# Fitting a minibinder to 3-oxoacyl-[acyl-carrier-protein] reductase

How can a small protein cover greasy side chains while satisfying the charges, hydroxyls and exposed backbone between them? This site on 3-oxoacyl-[acyl-carrier-protein] reductase from Actinomycetota poses that problem to a 63-residue, two-helix binder.

Target sequence: MLDTGLDGRTVLITGSAQGLGAALVRACHAEGAHVAALDVDEEANRALAERLDPAGERIRPVHADLRDVDALAAAYDDVRAWRPVDVLINNAARPLARTLWEITPEEWDEVFAVNLRAVFLLTRAVGADMRERGFGRIVNMASVAGQTPRPTGAAYGTSKAGLIALTRVFAAELAPYGVTVNAVAPAMIDTPMVRSIAPEALAELTAQVPMGRIATPEEVARVAVFLASQETFVTGATYDVNGGTLMR

Starting binder: MKFRERFKDKNDDTVEEALKELIDYLIEKIDKNGGDNGSDLMDFLDMVWIILERPEERRRRRR

A model of the two together, with the target as the first chain:
């Protein structure tokens, strides 16, 4: 890989404890970054930090429930007291698979609190600091669900579409100040949770991907690292990382 | 097992039934595995819906 410029930089990653989040932490840590790893699952998050960084020198696990606005603000205060944030990766997400006729206001609010409101609030706070310093990289982990919402994805898909739109709004505001804001829209990713579904179903769905396989978490993380890297001349973009599943 | 066998049959009605059963299975699994872990399954559910909406049904009905 070309020099990402992440050595010595500080990266804040939400939803860090498992799956794609853990791959993002691993990838940034491997590039020499300091990582603030934010997750609601305190135990899993600390275990990840201990496995990747047993000396405790470069990965700081941070506990917060993104639904709690005050806890989120306090978590960012803790992170920026530790180190100024150069890179923000918004990865935390809350799923909801429900027909639109059955979504409750409470279910809807929970999805949006995590997938969009928390992203807005955190990105605004981090982005203001990046603006003052004249440098920053913000990467929002969206989804193919935000590009082609389907019948059981009304809340989730709408929140991910909103994230794509929010990416563009922040990109426009921050571009004059040396800050870029981009999204990654993956489709199916090979994670431990996915491996727990019926293997036959997984095989048949994988066969539908034009590239003939699903992405590894590391492949998706590499695109996020590229967008977080030094000068790319890319802002306001959504990078489709889906093996050809959706072409636009 | 039964799911894969249905796909090999290539019967449009049998495949459609199998896909609908897979939707129900994924919905249940997402409900039981909320948070970031359940989010991993959302894009799989989206793929099942994409397969169900492919023009196979339009082609079949046009004839």
């Amino acid at each position: 890989m070309l020099d990402t410029g992440l050595d010595g930089r500080t990266v804040l990653i939400t939803g860090s404890a498992q799956g794609l989040g853990a791959a993002l932490v691993r990838a940034c840590h491997a590039e020499g970054a300091h990582v603030a790893a934010l997750d609601v699952d305190e135990e899993a998050n600390r275990a990840l930090a201990e496995r990747l960084d047993p000396a405790g020198e470069r990965i700081r696990p941070v506990h917060a429930d993104l639904r709690d606005v005050d806890a989120l603000a306090a978590a960012y205060d803790d992170v920026r007291a530790w180190r100024p944030v150069d890179v923000l990766i918004n990865n935390a997400a809350r799923p909801l698979a429900r027909t639109l006729w059955e979504i409750t206001p409470e279910e809807w609010d929970e999805v949006f609190a995590v997938n969009l409101r928390a992203v807005f609030l955190l990105t605004r706070a981090v982005g203001a600091d990046m603006r003052e310093r004249g440098f920053g990289r913000i990467v929002n982990m969206a989804s193919v669900a935000g590009q082609t919402p389907r019948p059981t994805g009304a809340a989730y898909g709408t929140s991910k579409a909103g994230l794509i739109a929010l990416t563009r709004v922040f990109a426009a505001e921050l571009a004059p100040y040396g800050v870029t804001v981009n999204a990654v829209a993956p489709a199916m990713i090979d994670t431990p949770m996915v491996r727990s579904i019926a293997p036959e179903a997984l095989a048949e769905l994988t066969a539908q991907v034009p590239m003939g396989r699903i992405a590894t978490p590391e492949e998706v993380a590499r695109v996020a690292v590229f967008l977080a890297s030094q000068e790319t001349f890319v802002t306001g973009a959504t990078y489709d990382v889906n093996g050809g599943t959706l072409m636009r | 097992m039964k799911f894969r066998e249905r796909f090999k049959d290539k019967n449009d009605d049998t495949v459609e039934e199998a896909l609908k059963e897979l939707i129900d299975y994924l919905i249940e699994k997402i409900d039981k595995n909320g948070g970031d872990n359940g989010s991993d399954l959302m894009d799989f559910l989206d793929m099942v819906w994409i397969i169900l909406e492919r023009p196979e049904e339009r082609r079949r009905r046009r004839r």

The structures are computed, and every binding outcome is inferred from them without any measurement. Each round mutates the running best, initially the starting binder. Numbered positions always belong to the binder, while names such as P95 belong to the target.

## The start of the second helix

Round 1 changes I to M at position 30, D to H at 36, G to D at 38 and L to E at 41. The isoleucine touches P95 and A97, the aspartate bonds to A93's backbone, the glycine grazes P95, and the leucine covers M193, V194 and I197. Does this render the binder less effective?

Result: Yes, far less effective in prediction. No reliable pose emerges. Putting a charge against the leucine's greasy partners may contribute.

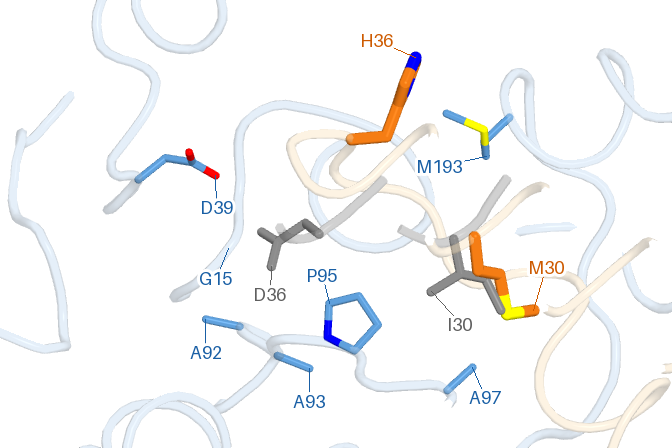
D to H at 36 and I to M at 30, overlaid on the earlier pose near target A93, P95 and A97, with old side chains gray, new ones orange and target residues blue. Only one of the repeated predictions is pictured each time, with dashes for its possible hydrogen bonds; some don't hold up in repeat predictions, and the text doesn't count them.

Round 2 changes S to A at position 39, F to V at 44, R to I at 59 and R to K at 62. The serine bonds to A93's backbone, the phenylalanine touches M188, V194, I197, L202, L205 and I214, and neither arginine holds a contact. Would swapping these in be an upgrade?

Result: Yes, a predicted upgrade, and the new running best. The alanine meets A93 and P95, while the valine keeps M188 and V194. Smaller side chains may let the helix seat more comfortably.

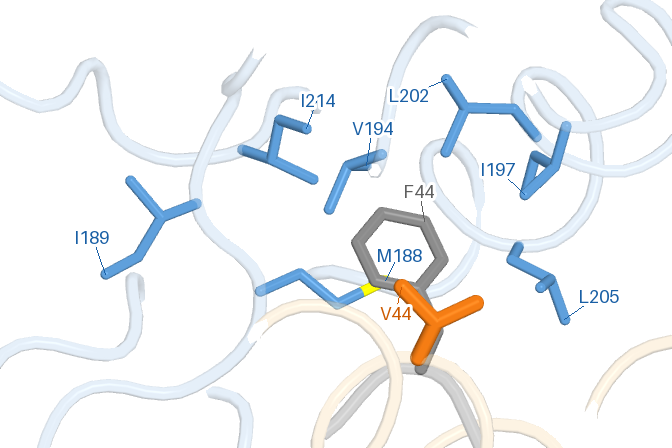
F to V at 44, near target M188, V194 and L205.

Round 3 changes D to N at position 36, L to M at 41 and D to P at 46. The first aspartate bonds to A93 near the like-charged D39, the leucine touches M193 and V194, and the second aspartate pairs with R150. Would this hurt binding?

Result: Yes, it is predicted to hurt. The asparagine bonds to the backbone of N91 and A93, and the methionine trades V194 for I197. Proline meets V144 and A145 but loses the salt bridge and probably strains the helix.

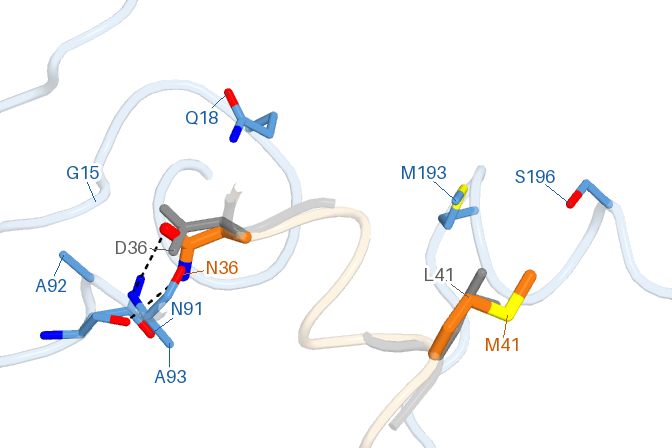
D to N at 36 and L to M at 41, near target N91, A93 and M193.

## The target's proline loop and the binder's periphery

Round 4 changes R to Y at position 4, K to S at 29, M to F at 42 and R to S at 54. Position 4 has no steady partner, 29 bonds to S196, 42 touches P95, L96, A97 and Y156, and 54 bonds to Q208. Does this weaken binding?

Result: Yes, in the model it does. Phenylalanine gains A145 and G153 but loses P95. Neither serine keeps a partner, so lost hydrogen bonds may explain the decline.

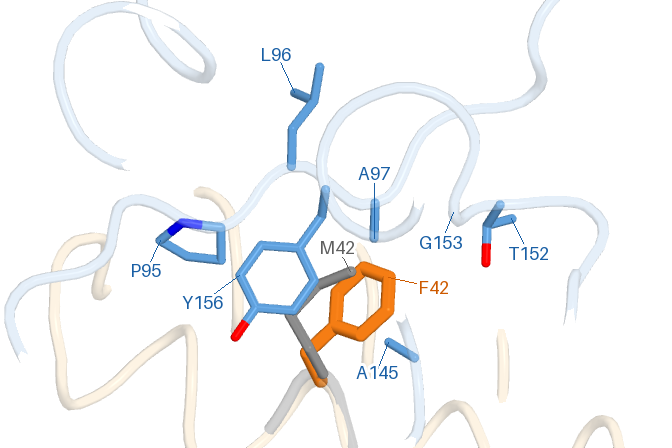
M to F at 42, near target L96, A97 and Y156.

Round 5 changes G to Q at position 34, M to Q at 42 and I to K at 51. The glycine grazes P95, the methionine lies along P95 to A97 and Y156, and the isoleucine touches L205 and Q208. True or false: this would boost affinity.

Result: True; predicted affinity rises, and this becomes the running best. In a shifted pose, glutamine 42 keeps P95 and Y156 and bonds to T152 and L96's backbone. The lysine bonds to Q208. Both plausibly satisfy polar groups that their predecessors could not.

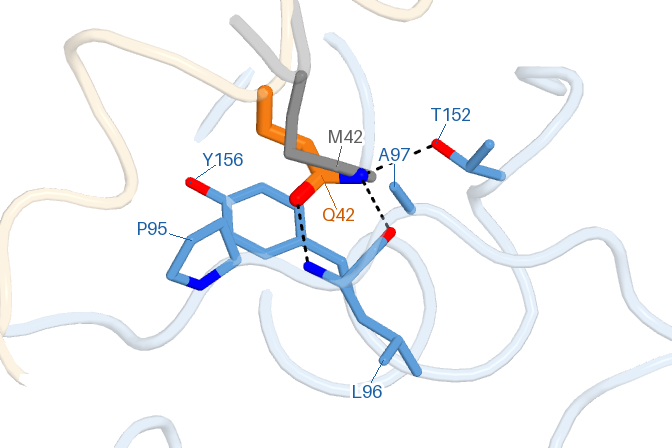
M to Q at 42, near target L96, T152 and Y156.

Round 6 changes F to M at position 3, N to G at 33, N to D at 37 and I to V at 59. Positions 3 and 59 lack steady partners, 33 touches P95, and 37 meets Q18 and A93. Is it correct that this variant outperforms the running best?

Result: Incorrect; it is predicted to underperform. Glycine gives up P95, and the aspartate bonds to Q18 but sits near the target's D41. Lost packing and repulsion may both count.

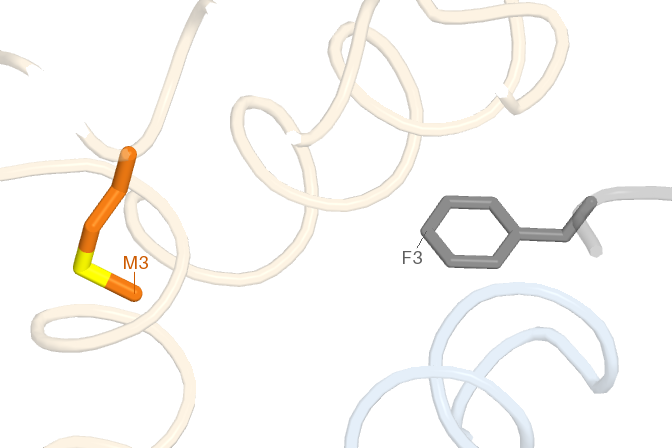
F to M at 3, with the old binder overlaid on the new pose and no target residue close enough to draw.

## Contacts along both helices

Round 7 changes I to V at position 30, D to Q at 36, D to N at 46 and K to L at 51. Position 30 touches P95 to A97, 36 pairs with R94, 46 bonds to T152, and 51 bonds to Q208. Does this make the binder less effective?

Result: Yes, less effective as modelled. The pose shifts, with glutamine reaching D65 and asparagine meeting A145 and R150. The side-chain bonds to R94, T152 and Q208 disappear, which may outweigh the gains.

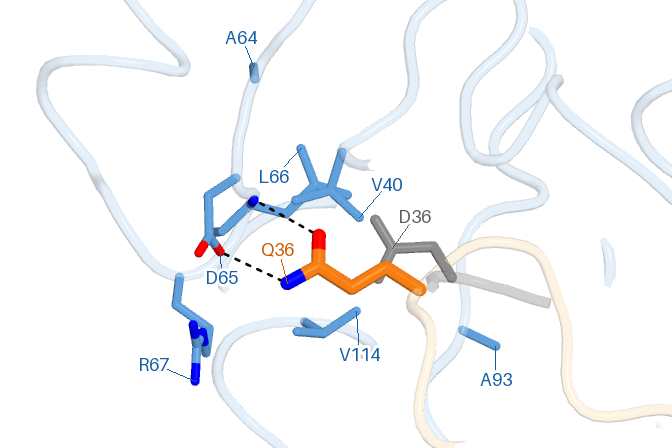
D to Q at 36, near target V40, D65 and L66.

Round 8 changes L to I at position 19, L to M at 22, A to L at 39 and E to I at 57. Position 22 touches M193 and I197. The others make only glancing contacts: 19 and 57 near E204, and 39 near L20, N91 and Y156. Would this be an upgrade?

Result: No, a large predicted downgrade, with no dependable pose. The alanine's recess may be too tight for leucine.

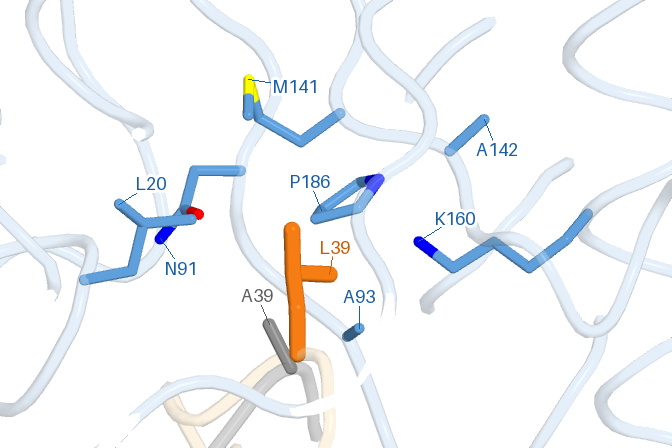
A to L at 39, near target L20, N91 and A93.

Round 9 changes R to K at position 6, A to F at 18 and M to F at 47. The arginine has no steady partner, the alanine grazes A201, and the methionine touches M188 and L205. Would this hurt binding?

Result: Yes, it is expected to hurt. The ring at 18 rests against A201, while that at 47 finds only the methionine's partners. Positions 15 and 25 lose contacts, perhaps because the first helix is nudged aside.

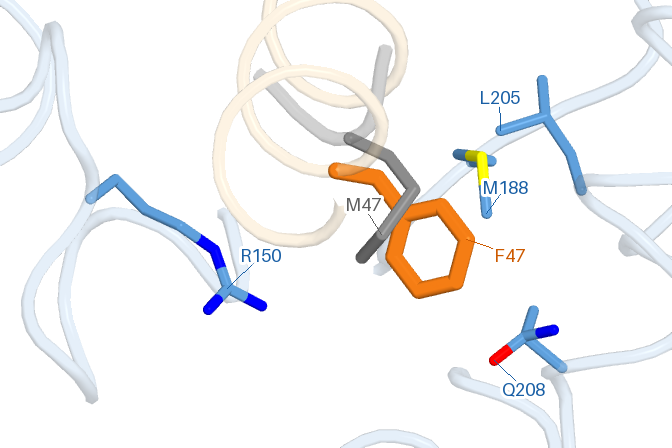
M to F at 47, near target M188 and L205.

Round 10 changes R to Y at position 4, L to K at 19, Y to F at 25 and G to W at 38. Position 4 is free, 19 grazes A201 and E204, 25 touches M193, and 38 shares a backbone hydrogen bond with A93. Does this weaken binding?

Result: Yes, sharply in prediction, leaving no trustworthy pose. Tryptophan probably cannot fit where the two backbones approach so closely.

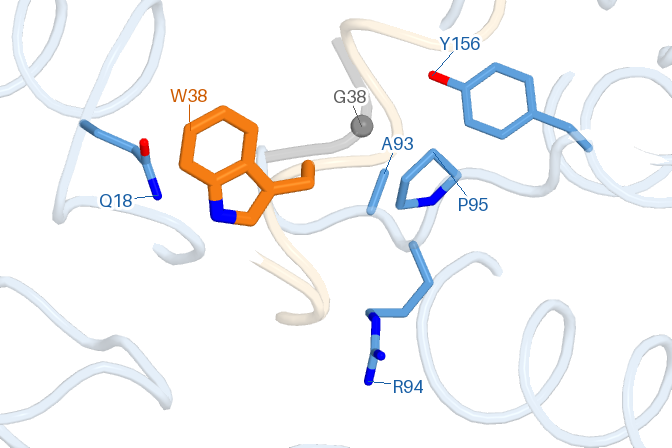
G to W at 38, overlaid on the earlier pose near target A93, R94 and P95.

## The target's helical flank and the groove

Round 11 changes R to I at position 4, V to A at 15, Q to G at 34 and M to H at 47. Position 4 is free, 15 touches E200 and E204, 34 brushes V40 and R94, and 47 touches M188 and L205. True or false: this would boost affinity.

Result: False; predicted affinity falls steeply. The pose shifts, isoleucine reaches E200, and alanine loses the valine's partners. Histidine still meets M188 and L205 but may be too polar for them.

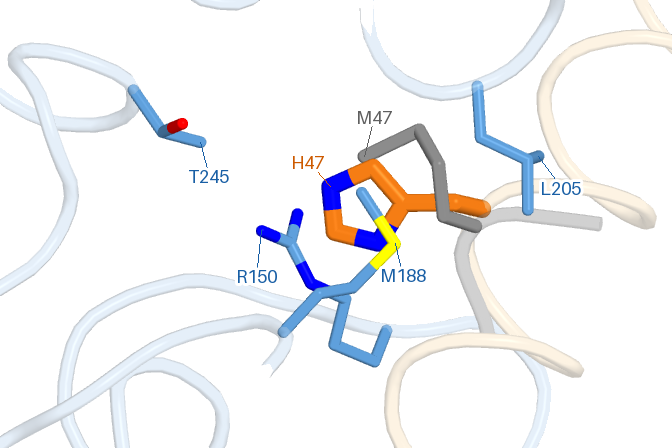
M to H at 47, near target M188 and L205.

Round 12 changes N to I at position 37, L to F at 41 and D to E at 46. The asparagine meets Q18 and A93, the leucine touches P95, and the aspartate lies against R150 and P151 while bonding to T152. Is it correct that this variant outperforms the running best?

Result: Incorrect; it is predicted to underperform badly. No credible pose remains. Added bulk at 41 and 46 might crowd the groove, but there are no contacts to confirm it.

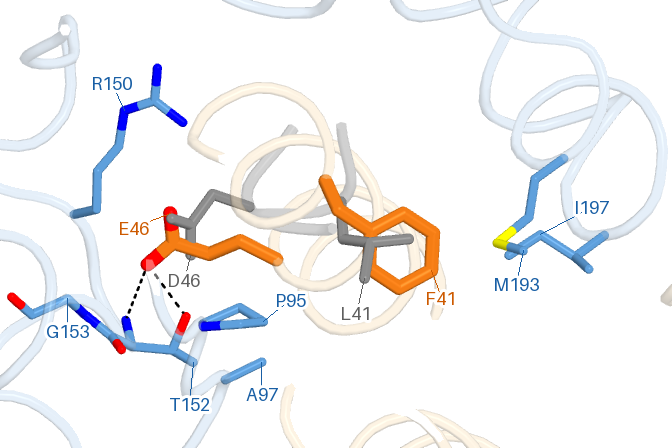
D to E at 46 and L to F at 41, near target P95, R150 and T152.

Round 13 changes F to I at position 3, F to L at 7, V to G at 15 and A to L at 18. Neither phenylalanine has a steady partner, the valine touches E200 and E204, and the alanine grazes A201. Does this render the binder less effective?

Result: Yes, less effective by prediction. None of the new residues holds onto the target, and glycine may also loosen the first helix.

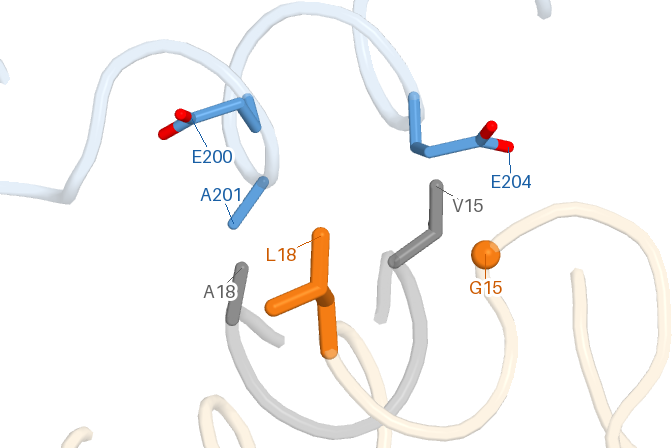
V to G at 15 and A to L at 18, near target E200, A201 and E204.

Round 14 changes R to I at position 4, V to E at 15, G to R at 38 and D to M at 40. Position 4 is free, 15 touches E200 and E204, 38 bonds to A93, and 40 bonds to L20's backbone. Would this be an upgrade?

Result: No, a severe predicted downgrade. In a shifted pose, the arginine sits near R94, likely repelling it, and the glutamate has no partner. Methionine touches G19, L20, I189 and T191 but loses the aspartate's hydrogen bond.

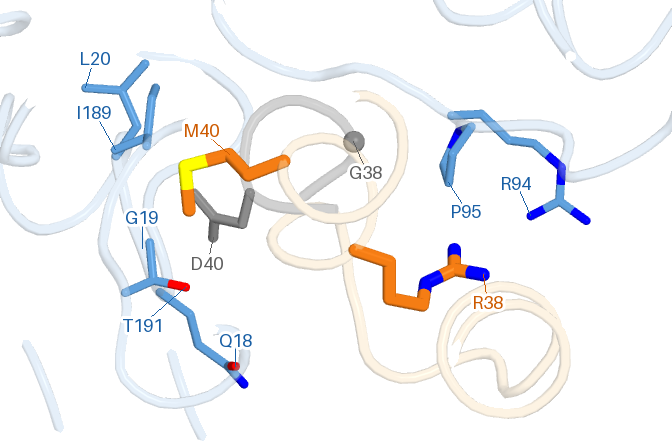
D to M at 40 and G to R at 38, near target L20, R94 and T191.

## The rims and floor of the groove

Round 15 changes I to V at position 27, Q to M at 34 and K to Y at 51. The isoleucine touches A97, the glutamine brushes V40 and R94, and the lysine lies against E204 and bonds to Q208. Would this hurt binding?

Result: Yes, it is predicted to hurt. Valine keeps A97, methionine meets R94, and tyrosine bonds to E204 instead of Q208. The pose shifts and the first helix sheds contacts, which may be the cost.

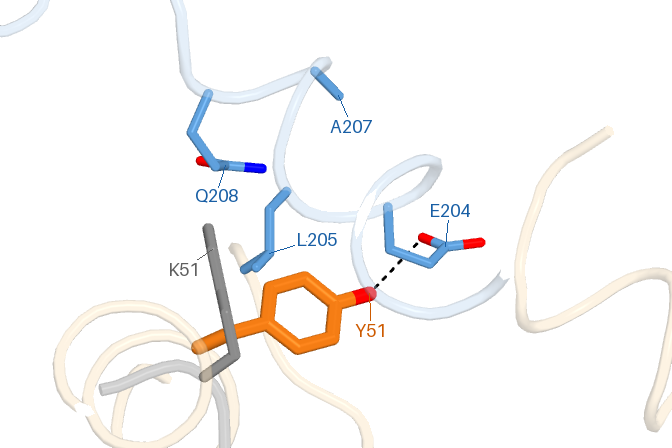
K to Y at 51, near target E204 and Q208.

Round 16 changes I to E at position 27, D to K at 40, D to W at 46 and I to V at 59. Position 27 touches A97, 40 bonds to L20, 46 bonds to T152, and 59 is free. Does this weaken binding?

Result: Yes, greatly in the model. The pose shifts and glutamate only skims A97. Lysine bonds to I189's backbone, while tryptophan lies against P151 and T152 without bonding. Both may be too large to replace a compact aspartate.

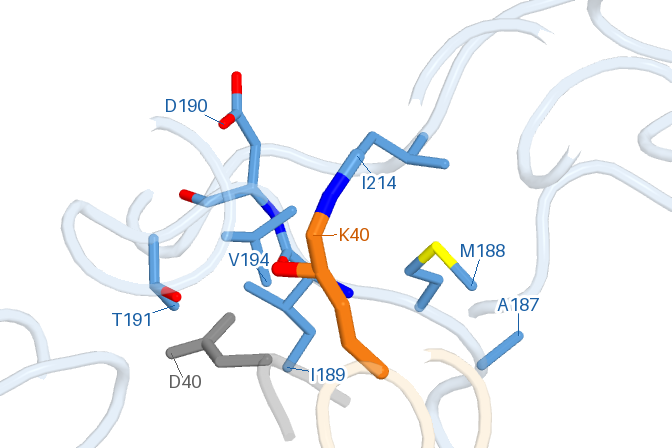
D to K at 40, with the old binder overlaid on the new pose near target M188, I189 and D190.

Round 17 changes I to F at position 30, A to L at 39 and D to T at 40. The isoleucine touches P95 to A97, the alanine skims L20, N91, Y156 and I189, and the aspartate bonds to L20. True or false: this would boost affinity.

Result: False; predicted affinity drops sharply, and no convincing pose forms. As in round 8, leucine at 39 may cause crowding, though neither round tests it alone.

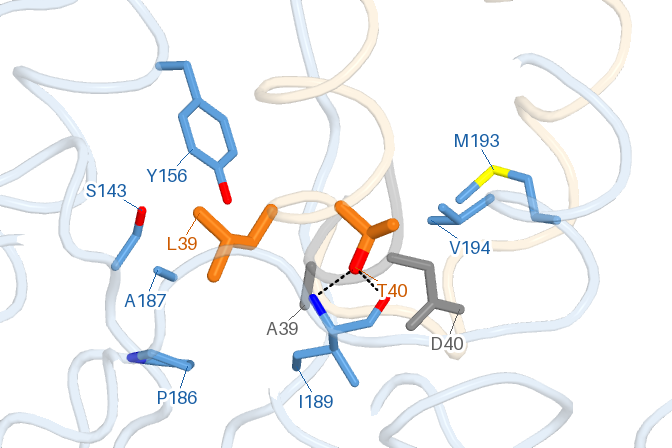
D to T at 40 and A to L at 39, near target S143, Y156 and I189.

Round 18 changes A to F at position 18, N to E at 37, D to N at 46 and M to F at 47. Position 18 grazes A201, 37 meets Q18 and A93, 46 bonds to T152, and 47 touches M188 and L205. Is it correct that this variant outperforms the running best?

Result: Correct; it is predicted to outperform it, and takes its place. The pose shifts. Phenylalanine 18 covers A201 and E204, glutamate meets M193, and asparagine bonds to T148's backbone. Phenylalanine 47 adds Q208, V209 and T245. Three of these mutations appeared in the losing rounds 7 and 9, so their value probably depends on their companions and the pose.

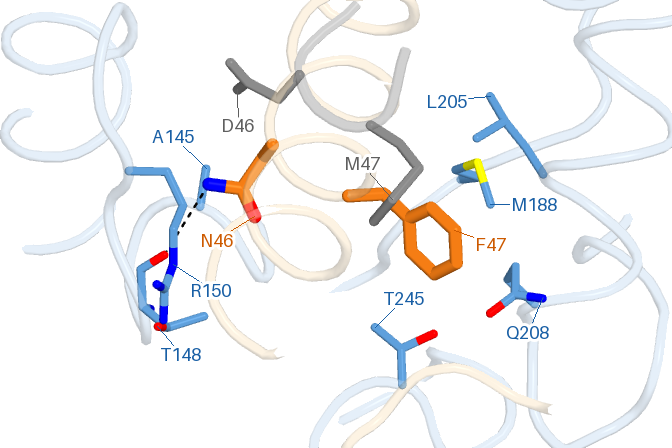
M to F at 47 and D to N at 46, near target T148, R150, M188 and L205.

## What this target wants

The best design comes from round 18 and also carries the mutations of rounds 2 and 5. Its interface is confidently modelled, and it is predicted to bind far better than the start.

Final binder: MKFRERFKDKNDDTVEEFLKELIDYLIEKIDKNQGDEGADLQDVLNFVWIKLERPEERIRRKR

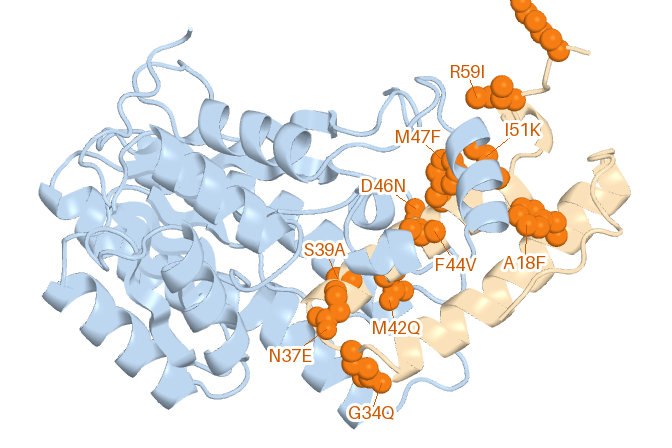
The final complex, with the target pale blue, the binder pale orange and side chains that differ from the start as orange spheres.

Since mutations always came in groups, single-position preferences are inferences. The predictions favor a second helix that fits closely into the groove, with glycine at 38 and alanine at 39. Aspartates at 36, 40 and 43 bond to A93, T191, and S143 and Y156, respectively. Glutamine at 42 suits L96's backbone and T152, while a compact polar residue suits 46.

Along the greasy wall from M188 to L205, they favor leucine at 41, valine at 44 and, in the final combination, phenylalanine at 18 and 47. Isoleucines at 27 and 30 cover A97, and tryptophan at 49 covers R150 to T152. At the rim, lysines at 29 and 51 bond to S196 and Q208, and acids at 31 and 53 pair with R98 and R150.

The predictions disfavor bulk at 38 and 39, replacing the aspartate at 36 or 40, charge at 41, histidine at 47, and proline or larger side chains at 46.